# A small helical binder for an archaeal DUF3227 protein

A phenylalanine flanked by leucines and a valine marks this site on the target, a DUF3227 domain-containing protein from Archaea. The 67-residue minibinder starts with two helices and an N-terminal loop against it. Every structure is computed, and every effect comes from comparing predictions, not from measurement.

Target sequence: MDFDSAVKIVAGRMSRRAKDLKGLPHIELIELIMNETECKDYEDFLRRFFDNPKEFYEFALSRLSKPVADSFLGLLYIGIFSRFGLGDLGMTFFNAVKAGDKAKMKEIFMKLAEVIKELEEKEKK

Starting binder: MSFFKGFEKENKKELVKYAKNFKEAIKKFKDYLKTKKKSKSTKKLLKILINFDKQVDEVLDEIEKKN

Predicted structure:
Amino acid sequence: MDFDSAVKIVAGRMSRRAKDLKGLPHIELIELIMNETECKDYEDFLRRFFDNPKEFYEFALSRLSKPVADSFLGLLYIGIFSRFGLGDLGMTFFNAVKAGDKAKMKEIFMKLAEVIKELEEKEKK
Amino acid sequence: MSFFKGFEKENKKELVKYAKNFKEAIKKFKDYLKTKKKSKSTKKLLKILINFDKQVDEVLDEIEKKN
Repeated sequence: MDFDSAVKIVAGRMSRRAKDLKGLPHIELIELIMNETECKDYEDFLRRFFDNPKEFYEFALSRLSKPVADSFLGLLYIGIFSRFGLGDLGMTFFNAVKAGDKAKMKEIFMKLAEVIKELEEKEKK
Repeated sequence: MSFFKGFEKENKKELVKYAKNFKEAIKKFKDYLKTKKKSKSTKKLLKILINFDKQVDEVLDEIEKKN
């Protein structure tokens, strides 16, 4: 699986599950950021996040104190992965984000997309 | 529903550190905001943080109960 396919899989799930995901803190934050930065859809958001993760960190700093922003974003990145039973991978992802290691971030994200793809296939009854 | 699944022992300790840091930081941040005029965007962000704070409580209780 390549990165472009992973983005479409993850963004597709977010779009199809939008009503089911409504009210979840990480989804509501993503939508708030999308509105403030004028993202067109979830795919646009994900591509911008991987192109410039600092942009979304600066968003958080502009509205939150640094201690809140640092701890909240850490838990958010980890929490997204944890929902799929991938907490350890989420920890590795967060460490890659802190290091600015985009290649590692994409590698881990593609692993998440594989899990989501399998889950989507099983949910088709 | 738990948002914090699939952790090895060492990574659970790290998760607890992030959760405790958040609990301490959000407490001070709420006090700071009590005296501030808030935009619609800031109000929505605060609601998101308060909801997340409750979920973090559940995670900490679950981890500490197993300890």

## The binder's loop and aromatic side chains

Q: I need a binder at least as good as the starting design. Is K5V predicted to clear that bar?

A: No, it falls far short. The binder's loop residue Lys5 makes a backbone hydrogen bond with target Gly87, and with valine no reliable complex emerges. Branched valine may restrict the backbone shape this loop arrangement needs.

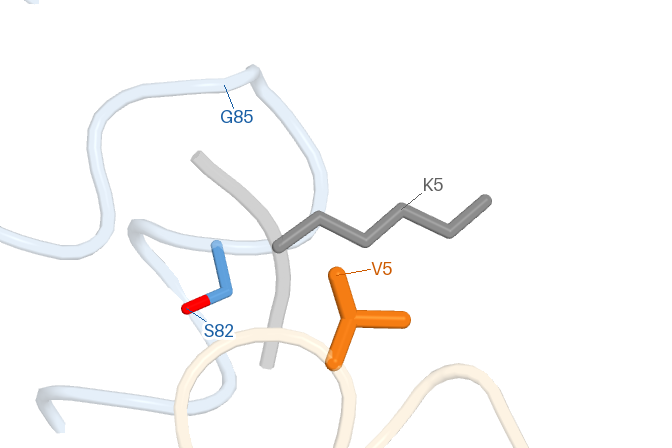
K5V near target Ser82 and Gly85, with the old side chain gray, the new one orange and target residues blue. Here and below, any dashes link polar atoms that lie close in one sampled model; the discussion ignores those that don't recur across predictions.

Q: Good or bad for predicted binding: F22L with L49A?

A: Very bad. In the binder, Phe22 of the first helix lies against target Ser71, Phe72 and Leu75, and Leu49 of the second against target Val68 and Phe72. Both replacements shrink hydrophobic side chains, and the pose becomes uncertain. Neither can be blamed individually.

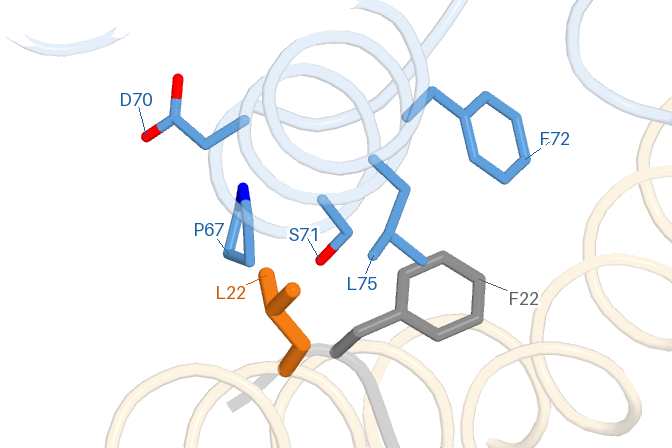
F22L beside target Ser71, Phe72 and Leu75.

Q: Would F52L be expected to bind better or worse than the best design so far?

A: Worse. Phe52, on the binder's second helix, covers target Pro25, Phe72 and Leu75. The leucine design has no dependable placement, suggesting that this hydrophobic patch favors a broad ring.

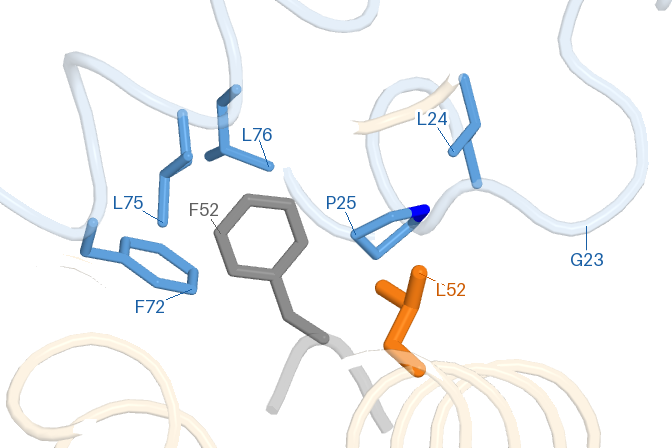
F52L among target Pro25, Phe72, Leu75 and Leu76.

## The margins of the interface

Q: Does L33S meet the standard of the best design so far in the prediction?

A: Yes, and far surpasses it, so it is carried forward. Neither leucine nor serine at this first-helix position touches the target consistently, so local contacts do not explain the gain. The binder's loop does rearrange: Phe3 reaches target Leu76 and Ile80, and Ser2 hydrogen-bonds through its backbone to target Arg83, while Lys5 releases target Gly87.

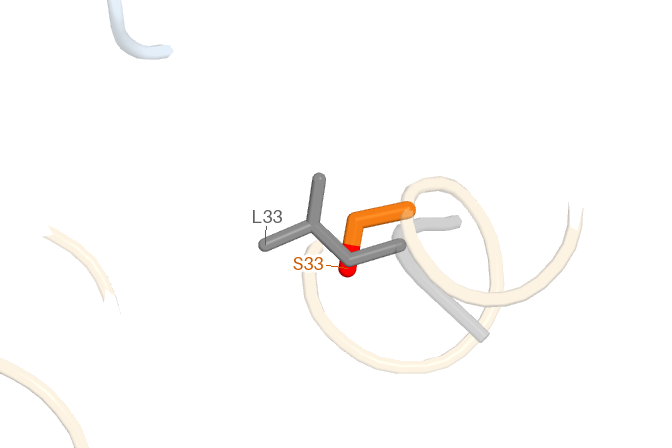
L33S, with no target residue close enough to draw.

Q: Is V56T good or bad for modelled binding?

A: Bad. The binder's Val56, in the second helix, grazes target Leu75, while the similarly shaped but polar threonine makes no lasting contact. Binder Phe3 also leaves target Ile80 and Arg83, so the cost may be partly indirect.

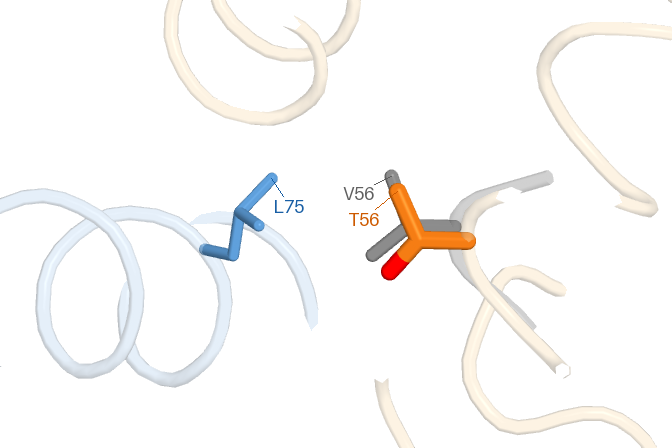
V56T next to target Leu75.

Q: Would M1K, K5R and L45T together be predicted to bind better or worse?

A: Neither; about the same, and they are not kept. In the binder's loop, Lys1 adds a hydrogen bond to the backbone of target Lys22, and Arg5, like lysine, sits by the similarly charged target Arg83. On the second helix, Thr45 retains leucine's contacts with target Arg63 and Leu64 but loses Leu32. Gains and losses may cancel.

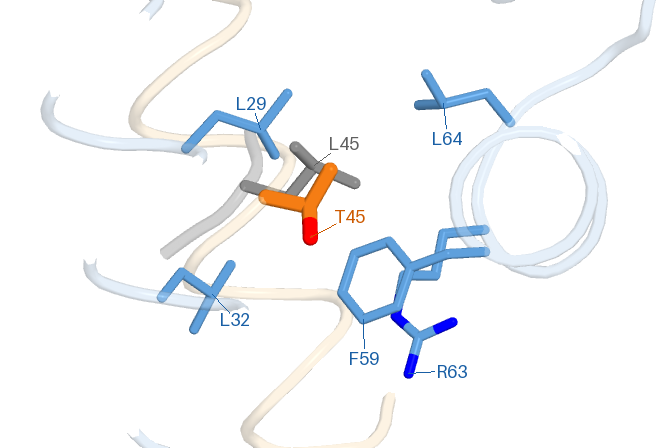
L45T near target Leu32, Arg63 and Leu64.

Q: I want to at least equal the best design so far. Is G6D expected to manage that?

A: Yes, it matches it, though it is not adopted. Glycine and aspartate at this binder loop position both only brush target Ser82, so the added charge apparently has little to engage.

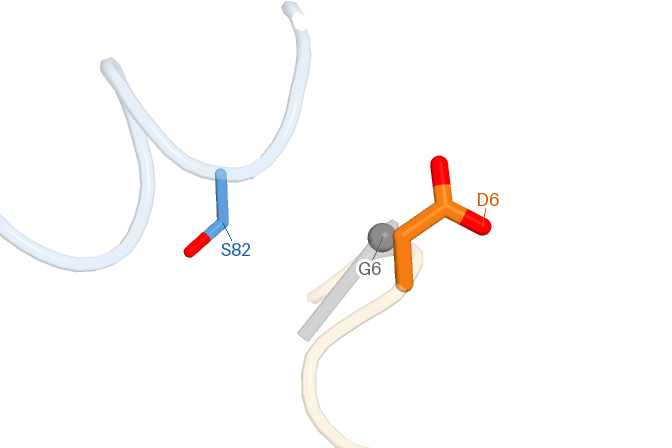
G6D beside target Ser82.

## The second helix and its neighbors

Q: Good or bad for computed binding: L45K?

A: Very bad. The binder's Leu45 nestles against target Leu32, Arg63 and Leu64. Lysine hydrogen-bonds to the backbone of target Phe59 and Ser62 but gives up Arg63 and Leu64. Those bonds probably cannot repay the cost of placing a charge in a largely hydrophobic recess.

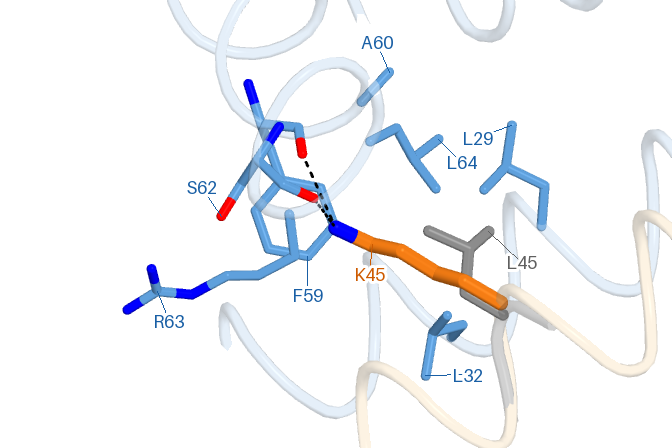
L45K among target Leu32, Phe59, Ser62, Arg63 and Leu64.

Q: Would the design with A25H, S41R and I48Q be expected to bind better or worse?

A: Much worse. On the binder's first helix, His25 keeps alanine's contact with target Pro67 but loses Val68. On the second, Arg41 adds target Leu32 to serine's contact with Glu36, and Gln48 meets target Glu28 as isoleucine does. Extra bulk or polarity may be unwelcome, but no replacement is isolated.

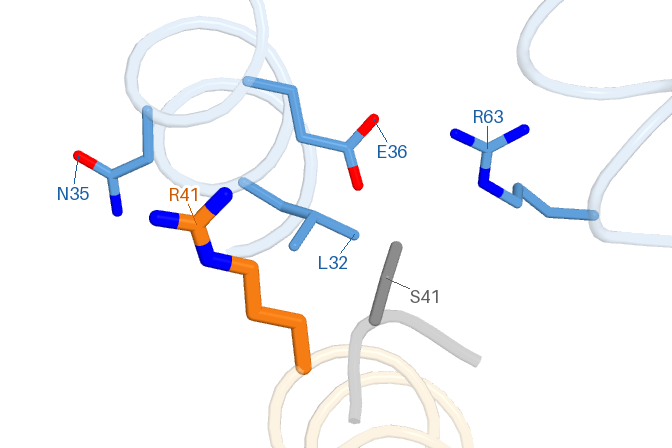
S41R near target Leu32, Glu36 and Arg63.

## The loop and the central hydrophobic patch

Q: Does G6M reach the predicted level of the best design so far?

A: Yes, it matches it, and glycine stays. Where the binder's Gly6 only skims target Ser82, methionine reaches target His26, Gly79 and Arg83 and adds backbone hydrogen bonds. However, binder Ser2 and Phe3 lose their bonds to target Arg83, so the loop seems to trade one hold for another.

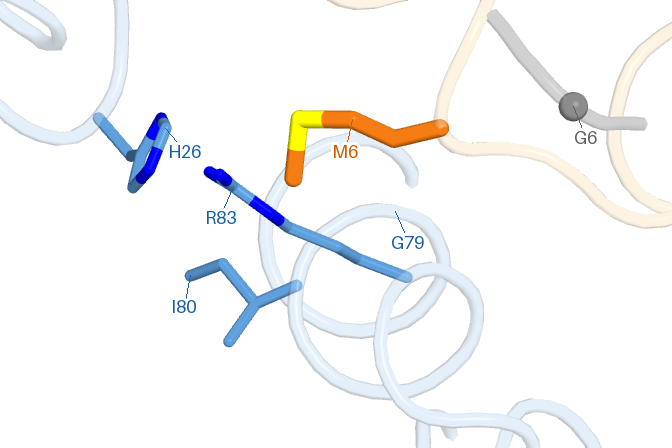
G6M near target His26, Gly79 and Arg83, with the old binder laid onto the new pose.

Q: Are M1Q, I26L and L49A together good or bad for predicted binding?

A: Good, and all three are carried forward. Binder Gln1 settles against target Leu24, which methionine only grazes, and hydrogen-bonds to the backbone of target Lys22. Binder Leu26, like isoleucine, just reaches target Val68. Binder Ala49 loses leucine's contacts with target Leu64 and Val68 and only skims Phe72, while binder Leu45 gains target Phe59. The second helix may seat differently, but the credit cannot be divided.

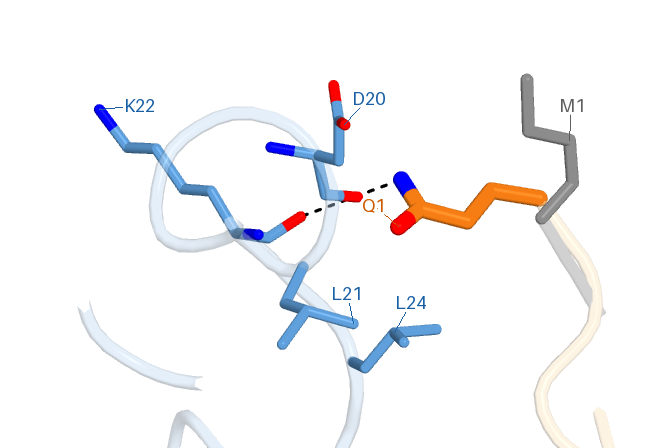
M1Q beside target Asp20, Lys22 and Leu24.

Q: Would F22I with A49M be modelled as binding better or worse than the best design so far?

A: Much worse. Binder Ile22 keeps phenylalanine's partners, target Ser71, Phe72 and Leu75, and binder Met49 reaches target Leu64 and Phe72 more fully than alanine. These contacts do not explain the drop. Losing the flat ring or crowding position 49 could contribute.

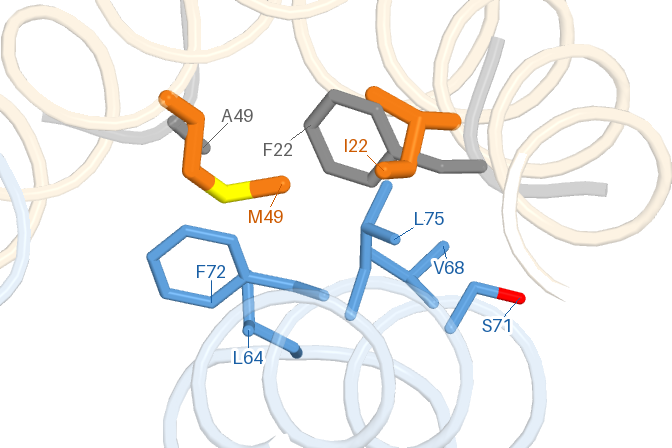
F22I and A49M near target Leu64, Ser71, Phe72 and Leu75.

Q: I need to hold my ground on predicted binding. Does the design with F3R, L26F and L45A do so?

A: No, it falls far short. Binder Phe3 fills a site lined by target Pro25, His26, Leu76, Gly79 and Ile80, whereas arginine makes only a backbone hydrogen bond to target Ser82. Binder Ala45 keeps only target Arg63 from leucine's recess. Binder Phe26 presses more closely on target Val68, but that probably cannot offset the hydrophobic packing lost.

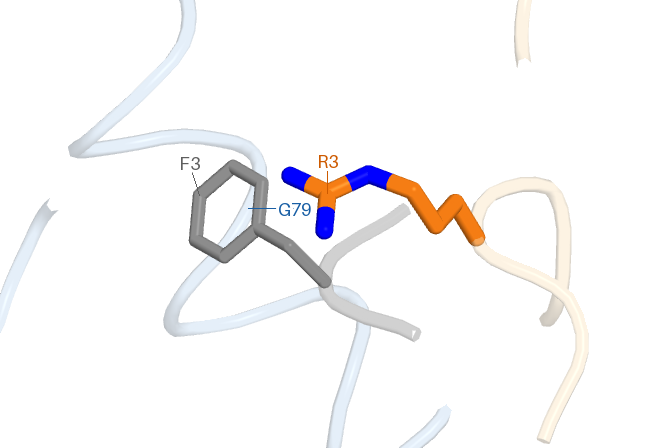
F3R near target Gly79, with the old binder laid onto the new pose.

Q: Good or bad for expected binding: Q1E, F4L and A49P?

A: Very bad, with no trustworthy pose to inspect. Beforehand, binder Gln1 bonds to the backbone of target Lys22, while binder Phe4 and Ala49 lightly touch target Leu75 and Phe72, respectively. Proline could distort the second helix, and glutamate could repel target Asp20, but neither explanation is tested alone.

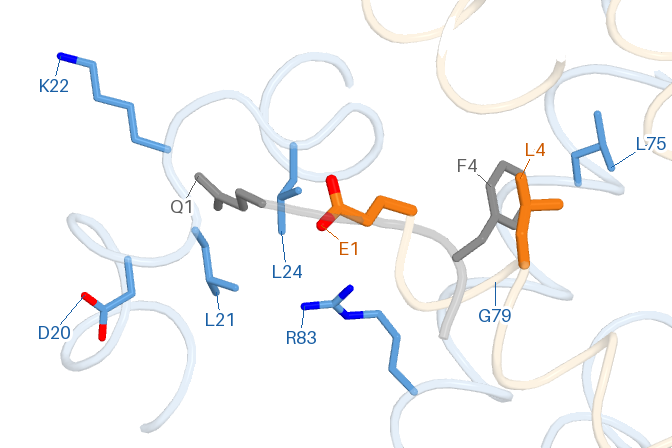
Q1E and F4L near target Asp20, Lys22, Leu24 and Leu75, with the variant laid onto the earlier design's pose.

Q: Would K5V, made in the best design so far, be predicted to bind better or worse?

A: Neither; about the same, and lysine stays. Binder Val5 still touches target Arg83, without lysine's like charge. The contrast with K5V in the starting design may reflect the rearranged loop, where position 5 no longer bonds to target Gly87.

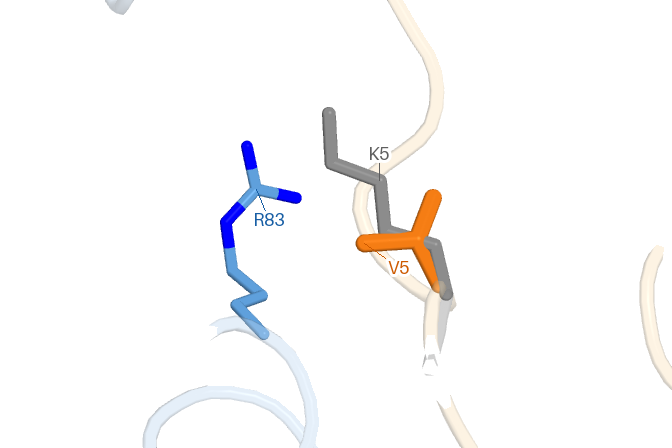
K5V beside target Arg83.

## The start of the first helix

Q: Do N11V and L15I together clear the bar of the best design so far, as computed?

A: Yes, they surpass it and are carried forward. Binder Asn11 only brushes target Ser82, Gly87 and Asp88, whereas valine rests against Gly87. Binder position 15 trades a faint touch on target Leu75 for packing against target Ile78. Branched hydrophobic side chains seem to suit this surface, though either replacement could be responsible.

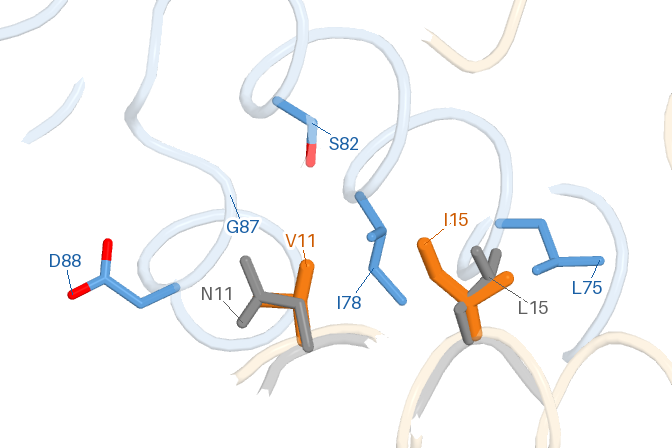
N11V and L15I near target Leu75, Ile78 and Gly87.

Q: Good or bad for predicted binding: V11H, F22K and L46W?

A: Very bad. Binder His11 keeps target Gly87, adds Ile78 and hydrogen-bonds to Ser82. Binder Trp46 covers target Leu64 and Val68, where leucine only grazes Leu64. But binder Lys22 abandons phenylalanine's contacts with target Phe72 and Leu75, a plausible but unisolated cause.

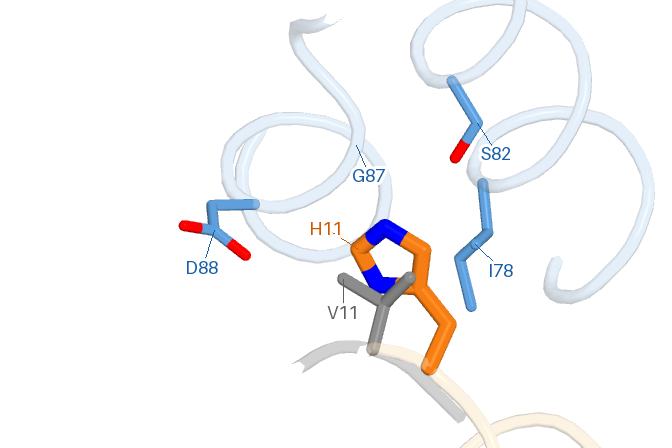
V11H near target Ile78, Ser82 and Gly87.

## The whole interface

The best design overall carries M1Q, N11V, L15I, I26L, L33S and L49A. It is predicted to bind far better than the start, with a confidently modelled interface.

Final binder: QSFFKGFEKEVKKEIVKYAKNFKEALKKFKDYSKTKKKSKSTKKLLKIAINFDKQVDEVLDEIEKKN

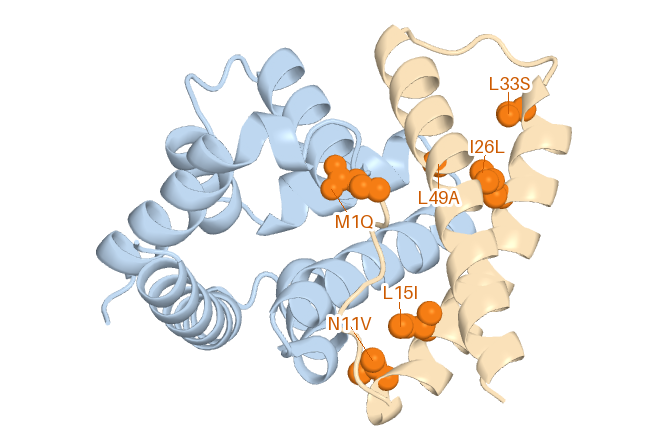
The final complex, with the target pale blue, the binder pale orange and side chains that differ from the start as orange spheres.

The predictions favor hydrophobic coverage of target Phe72 and Leu75 by binder Phe22 and Phe52, although position 22 is never changed alone. They favor binder Phe3 against target Leu76 and Ile80, and an uncharged side chain such as binder Leu45 between target Leu32 and Leu64. Branched hydrophobic residues at binder positions 11 and 15 appear to suit target Gly87 and Ile78, and alanine can suffice at 49. Serine is favored at binder position 33, despite making no steady contact, while positions 5 and 6 tolerate the replacements tried once the loop has rearranged.

The predictions argue against lysine at binder position 45, leucine at 52 and threonine at 56, and less directly against replacing binder Phe3 or Phe22. Added hydrogen bonds do not appear to make up for lost hydrophobic fit.